# Reading a nanobody interface on a small archaeal protein

The target's only tryptophan is the landmark of this site: a broad, flat aromatic side chain on a helix, beside a strand that ends in charged residues. The target is a UPF0033 domain-containing protein from the archaeon Pyrodictium delaneyi, and the binder is a nanobody. Every structure and outcome here is a model's prediction, and experiments could show something different.

Target sequence: MAQQGEVVDLRGKICPEPYVRAMKLLEQAPKGSVLRIVMDSWRRVIMLVSAVKALGMKVDVAKHDEKSFLITIEKSVEEKKEKS
Starting nanobody: QVQLAETGGGLVQPGGARTLSCAASESIASFLLLGWYRQAPGKPRELVAEISDDGGTIYGDSLKGRFTISRDNAANTVNLQMNNLAPEDTALYYCNALVYRRGTSREYWGQGTQVTVSS

Numbering runs sequentially along each chain. The tryptophan is W42. Along its helix lie I46, V49, S50 and K53, and the neighboring strand offers D60, V61, A62 and K63, with F69 close by. Each variant below is built on the best design so far, and its edits are kept only if the variant is predicted to be better.

1. What if the binder trades a greasy CDR2 residue for a charged one, I58R, and drops a hydroxyl in CDR3, Y100F? The variant is expected to be a stronger binder and becomes the best design so far. I58 only packs against the target's S50; R58 also hydrogen-bonds to it and reaches A51. F100 loses Y100's hydrogen bond to the backbone of K63 but still packs on W42, V61, A62 and F69, and now on K63. Probably the ring matters more than the hydroxyl, though the edits share the credit.

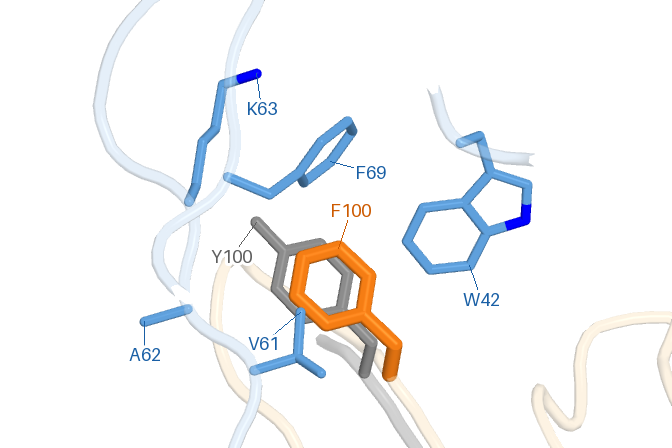
Y100F on the binder, old side chain gray and new one orange, with the target's W42, V61, A62, K63 and F69 in blue. In every panel, a dashed line is a polar contact in that particular model; some don't hold up in repeat predictions, and the text doesn't count them.

2. Could a shorter side chain serve at 58, with a larger one in CDR3: R58N and N96Y? This variant is much less likely to bind, by the model. R58 holds S50 and A51, while N96 hydrogen-bonds to the target's K53. With both replaced, the model finds no dependable placement for the binder. N58 may be too short to do R58's work, but Y96 could equally be at fault.

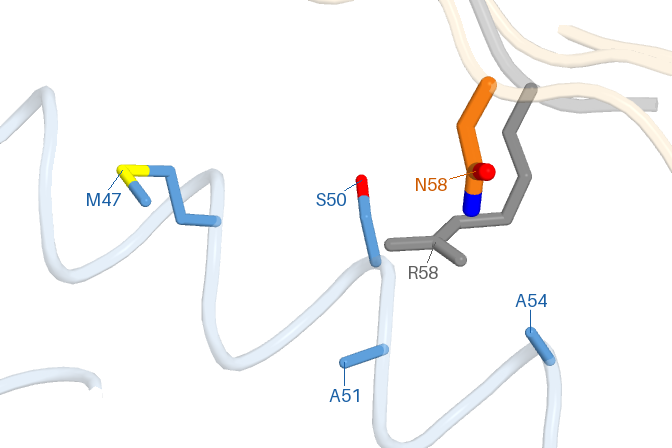
R58N on the binder, with the target's M47, S50, A51 and A54.

3. How much can change at once in the buried part of the binder: L33R, L98F, F100A and S105Q? The set is predicted to be very harmful. L33 packs on V49, S50 and K53 of the helix, and L98 only grazes V49 and K53. F100 covers W42 and the strand, where S105 hydrogen-bonds to D60 and V61. No trustworthy pose remains. A100 has no ring to lay on W42, a likely part of the loss, but four edits blur the cause.

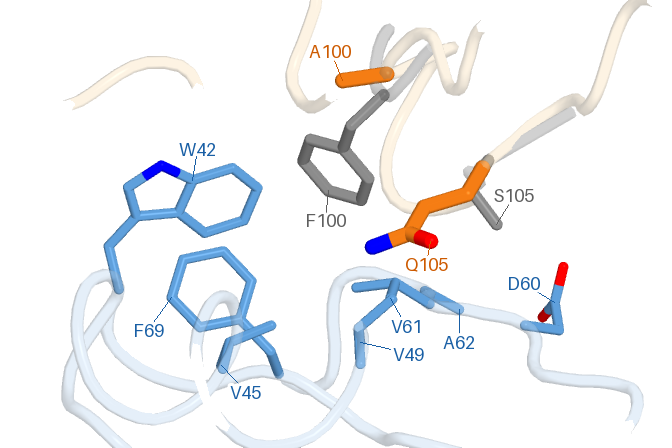
F100A and S105Q, laid onto the earlier design's pose, with the target's W42, V45, V49, D60, V61, A62 and F69.

4. Would more aromatic surface near the tryptophan help, using L32F in CDR1 together with N96I in CDR3? The calculation strongly disfavors it. L32 packs on the target's W42 and I46, and N96 hydrogen-bonds to K53. The variant has no reliable pose to compare. I96 cannot make a side-chain hydrogen bond, which may contribute; whether F32 also hurts is unresolved.

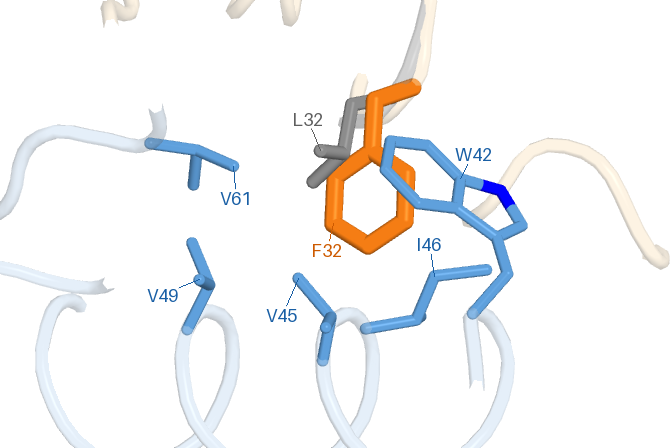
L32F, laid onto the earlier design's pose, with the target's W42, V45, I46, V49 and V61.

5. Do small, conservative-looking swaps pass: S52D, D53N, F100L and S105A? Together they are predicted to destabilize the complex badly. S52 hardly meets I46, but D53 hydrogen-bonds to W42, F100 packs across W42 and the strand, and S105 bonds to D60 and V61. The modelled placement is lost. L100 is greasy but not aromatic, and A105 lacks the hydroxyl; either could matter, and the variant cannot say which.

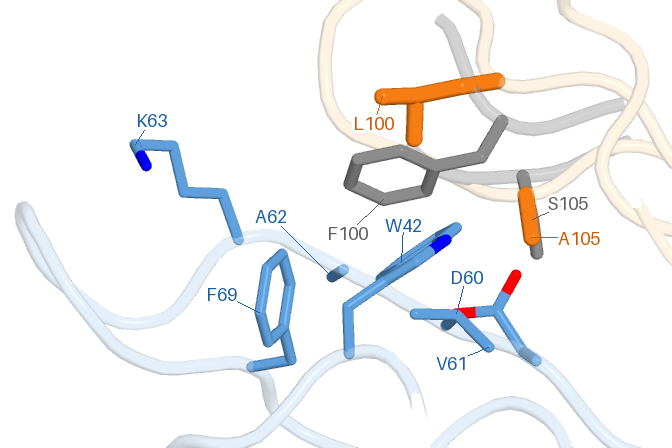
F100L and S105A, laid onto the earlier design's pose, with the target's W42, D60, V61, A62, K63 and F69.

6. What if R58 becomes a neutral residue and S105 a bulky one: R58Q and S105F? The result is expected to be a weaker binder, though not drastically so. Here the binder settles in a different pose. Q58 leaves S50 and A51 to pack on W42, and F105 gives up D60 and V61 for Y19 and M47. F105 is probably too large for the old spot beside the strand, although Q58 changes at the same time.

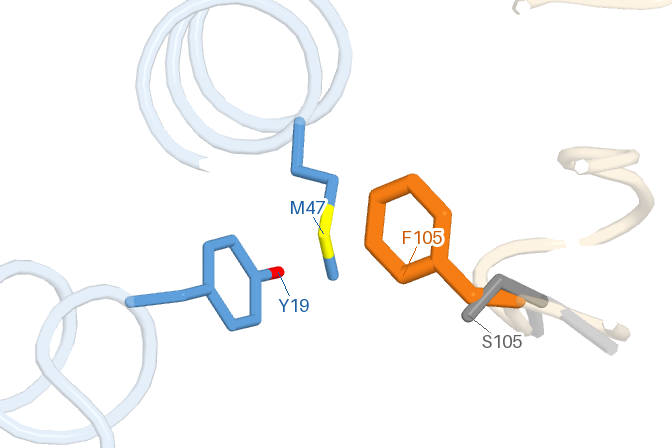
S105F, with the old binder laid onto the new pose, and the target's Y19 and M47.

7. Can a polar residue face the tryptophan, as in L32N, while R102G strips a side chain from CDR3? This variant is favored by the calculation and becomes the best design so far. N32 still packs on W42 but lets go of I46, which the binder's L33 now touches instead of V49. Position 102 has no steady contact with the target before or after. These contacts do not clearly explain the gain, and the two edits cannot be separated.

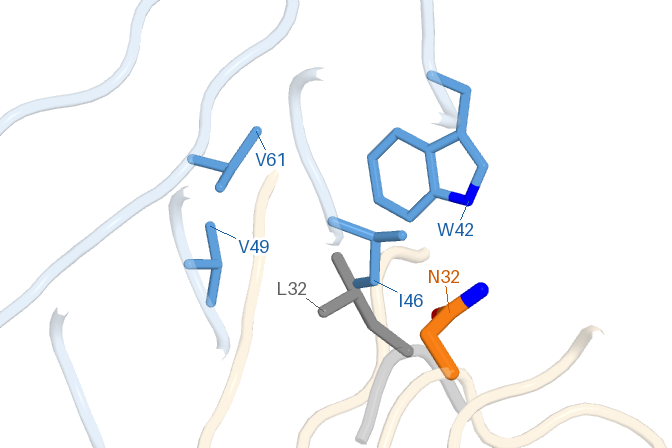
L32N on the binder, with the target's W42, I46, V49 and V61.

8. Suppose leucine returns in CDR1, N32L, and R58 gives way to another positive residue, R58K. Does the charge suffice? By the model, the variant is much less likely to bind. L32 regains I46 beside W42, and L33 regains V49. K58, however, loses the hydrogen bond to S50 and merely brushes S50 and A54. Charge alone seems not to replace arginine here, though N32L may share the blame.

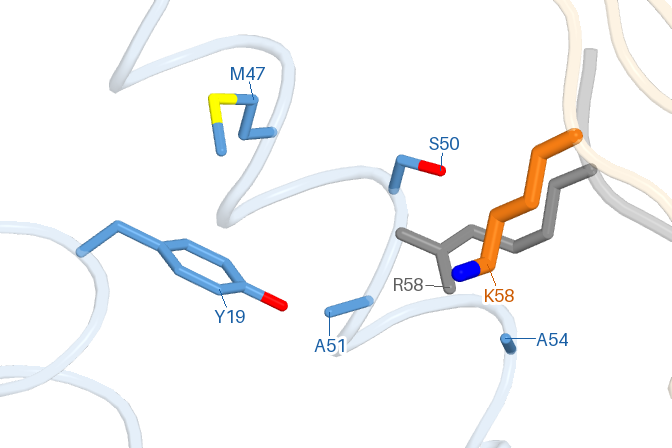
R58K on the binder, with the target's Y19, M47, S50, A51 and A54.

9. Can a new charge pair make up for trimming elsewhere: D53E, R58A, F100L and T104R? The combination is predicted to be strongly harmful. R104 does form a salt bridge with the target's D60, and E53 keeps the hydrogen bond to W42. But A58 barely meets S50, L33 loses K53, and L100 keeps only W42 and F69, giving up V61, A62 and K63. The likely lesson is that one added salt bridge does not repay lost packing.

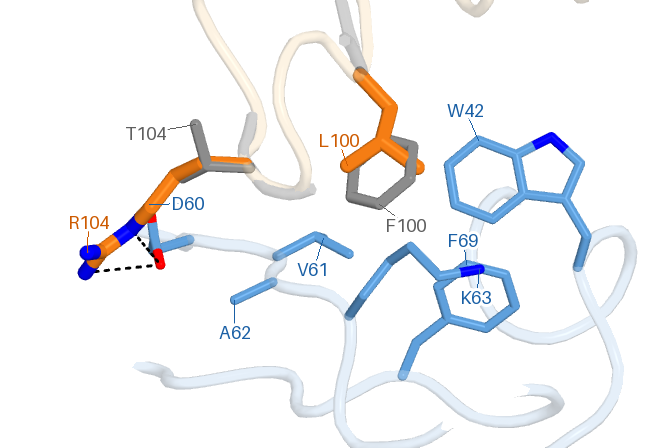
F100L and T104R on the binder, with the target's W42, D60, V61, A62, K63 and F69.

10. What happens when polar CDR3 residues turn greasy or aromatic, S105V and E107Y? The complex is predicted to be far less stable. S105 hydrogen-bonds to D60 and to V61, while E107 forms a salt bridge with K53. No pose can be relied on afterward. V105 has no hydroxyl and Y107 no negative charge, so either loss could plausibly be costly.

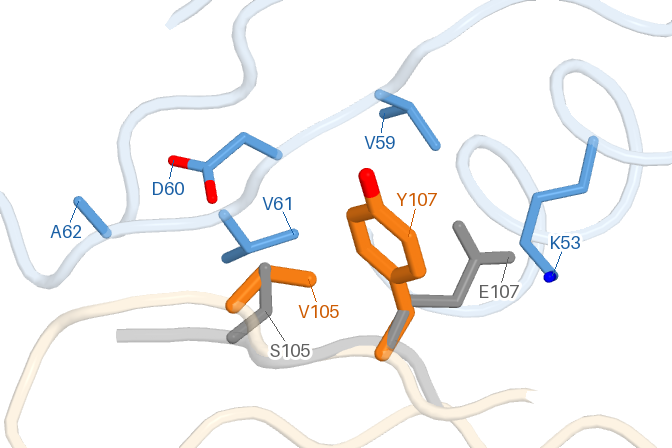
S105V and E107Y, laid onto the earlier design's pose, with the target's K53, V59, D60, V61 and A62.

11. Is the binder's polar and charged rim replaceable: N32P, E50I, D54N and N96V? The variant is expected to be a much weaker binder. N32 packs on W42, E50 hydrogen-bonds to S50, D54 forms a salt bridge with the target's R43, and N96 hydrogen-bonds to K53. The model no longer places the binder with confidence. I50 and V96 cannot make side-chain hydrogen bonds, a probable handicap, but no single edit can be singled out.

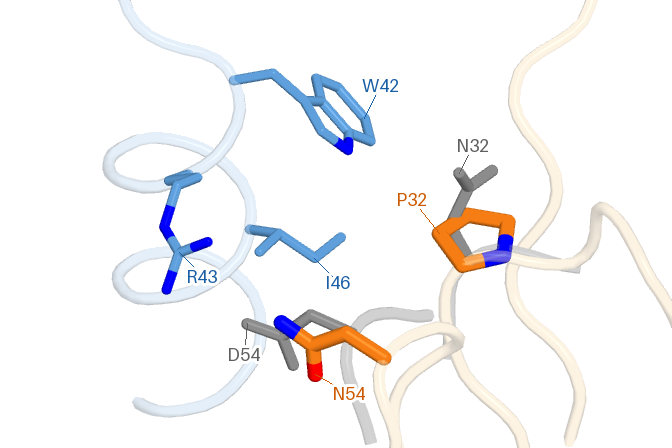
N32P and D54N, laid onto the earlier design's pose, with the target's W42, R43 and I46.

12. How about a gentler reworking of CDR2: E50D, S52N, D54S and G56S? This one is predicted to be helpful, and it becomes the best design so far. D50 keeps the hydrogen bond to S50. N52 now packs on I46, which L33 gives up. S54 loses the salt bridge with R43, and position 56 touches nothing steadily in either version. The larger N52 may help by covering I46, but the four edits earn the gain together. The bridge to R43, at least, looks dispensable.

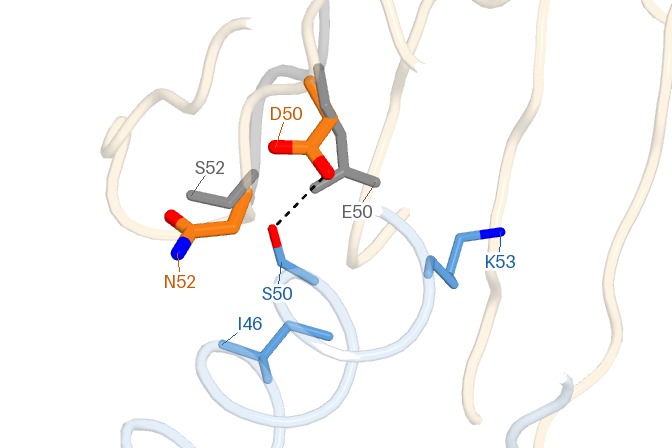
E50D and S52N on the binder, with the target's I46, S50 and K53.

13. If N52 covers I46, would a much bigger ring do more, N52Y, with N32S beside it? The calculation disfavors this heavily. N52 packs on I46 and N32 on W42, and the variant has no dependable pose in which to see replacements. Y52 may be too bulky for the space, while S32 offers less to lay against W42. The pair leaves both explanations open.

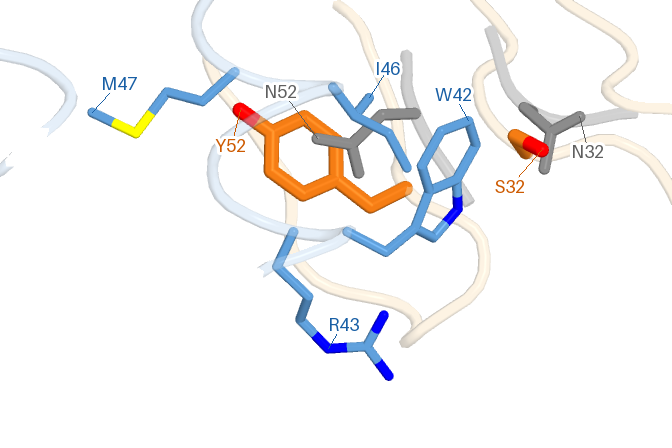
N52Y and N32S on the binder, with the target's W42, R43, I46 and M47.

14. Can aromatic rings take over from two acids, D53Y and E107F? By the model, binding becomes much less likely. D53 hydrogen-bonds to W42, and E107 holds K53 through a salt bridge. The binder's position is then uncertain. F107 has no charge to offer the lysine, a reasonable suspect, with D53Y as another.

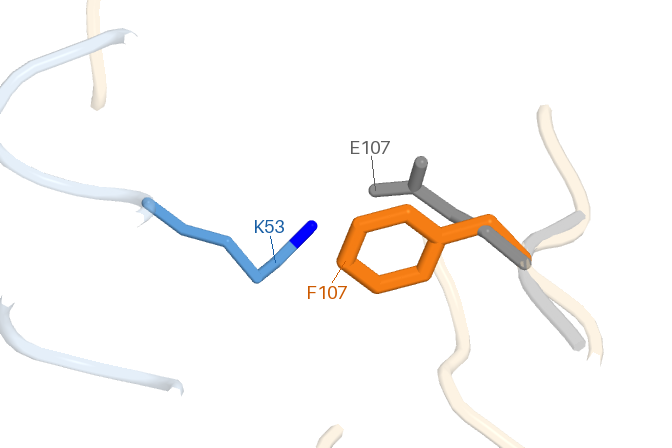
E107F, laid onto the earlier design's pose, with the target's K53.

15. Would more negative charge suit the lysines, N96E near K53 and G103D near K63? The variant is predicted to be severely harmful. N96 hydrogen-bonds to K53, and G103 pairs with K63 backbone to backbone. Neither contact can be traced in the variant, which lacks a credible pose. Opposite charge evidently does not rescue it; perhaps D103 adds bulk where glycine has none, but N96E is not cleared.

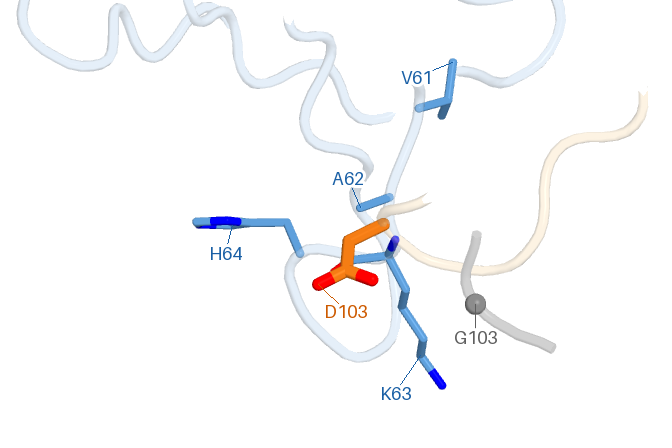
G103D, laid onto the earlier design's pose, with the target's V61, A62, K63 and H64.

16. Can a larger ring sit on W42, F100W, if S105 shrinks to glycine, S105G? The pair is expected to weaken binding greatly. F100 packs on W42, V61, A62, K63 and F69, and S105 hydrogen-bonds to D60 and V61. The model offers no firm pose for the new pair. G105 has no side chain to bond with, and W100 is larger than F100; this variant alone cannot tell them apart.

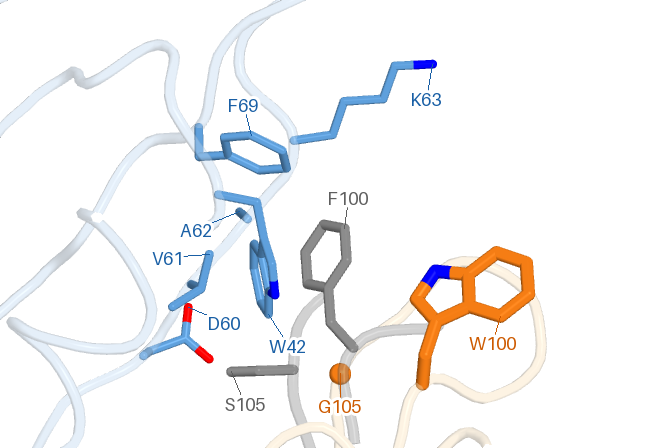
F100W and S105G, laid onto the earlier design's pose, with the target's W42, D60, V61, A62, K63 and F69.

17. And the same ring with a hydroxyl kept next to the strand, F100W and S105T? The change is predicted to be harmless, about level with the best design so far, which therefore stays as it is. W100 packs on the same target residues as F100. T105 loses D60 but keeps its hydrogen bonds to V61, and the binder's T104 gains one to V61's backbone. Since only position 105 differs from the previous variant, G105 is what spoils that one in the model, probably for want of a side chain.

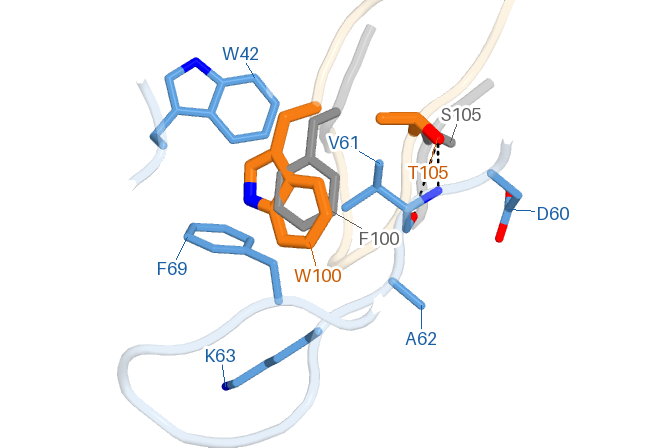
F100W and S105T on the binder, with the target's W42, D60, V61, A62, K63 and F69.

The overall best is the design that gained E50D, S52N, D54S and G56S, on top of I58R, Y100F, L32N and R102G. It is predicted to bind far better than the starting nanobody.

Final design: QVQLAETGGGLVQPGGARTLSCAASESIASFNLLGWYRQAPGKPRELVADINDSGSTRYGDSLKGRFTISRDNAANTVNLQMNNLAPEDTALYYCNALVFRGGTSREYWGQGTQVTVSS

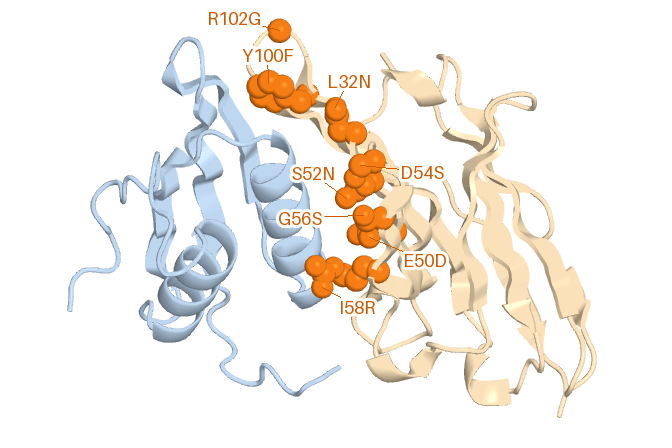
The whole final complex, target pale blue and binder pale orange, with side chains that differ from the start as orange spheres.

What does this target want from a binder? At position 100, the predictions favor a flat aromatic ring over W42 and the strand: F serves, W is tolerated alongside T105, and the variants with L or A all fare badly. At 105 they favor a small side chain with a hydroxyl, S or T, next to V61. Glycine is the clearest thing to avoid there; A, V, Q and F also lose, but always in company.

At 58, arginine looks best for S50 and A51. N, Q, K and A each appear in weaker variants, though never alone. An acid at 50 suits S50, and D works at least as part of a winning set. Keeping E107 opposite K53, N96 beside it and G103 along K63 is the cautious choice, since every variant that changes them is predicted to fail, again with other edits present.

Near W42 and I46, N32 and N52 belong to the best design, and D53 hydrogen-bonds to W42. Bulky rings at 52 or 53 appear only in failing pairs. Above all, the predictions favor keeping the aromatic packing and the strand hydrogen bonds before chasing an extra salt bridge.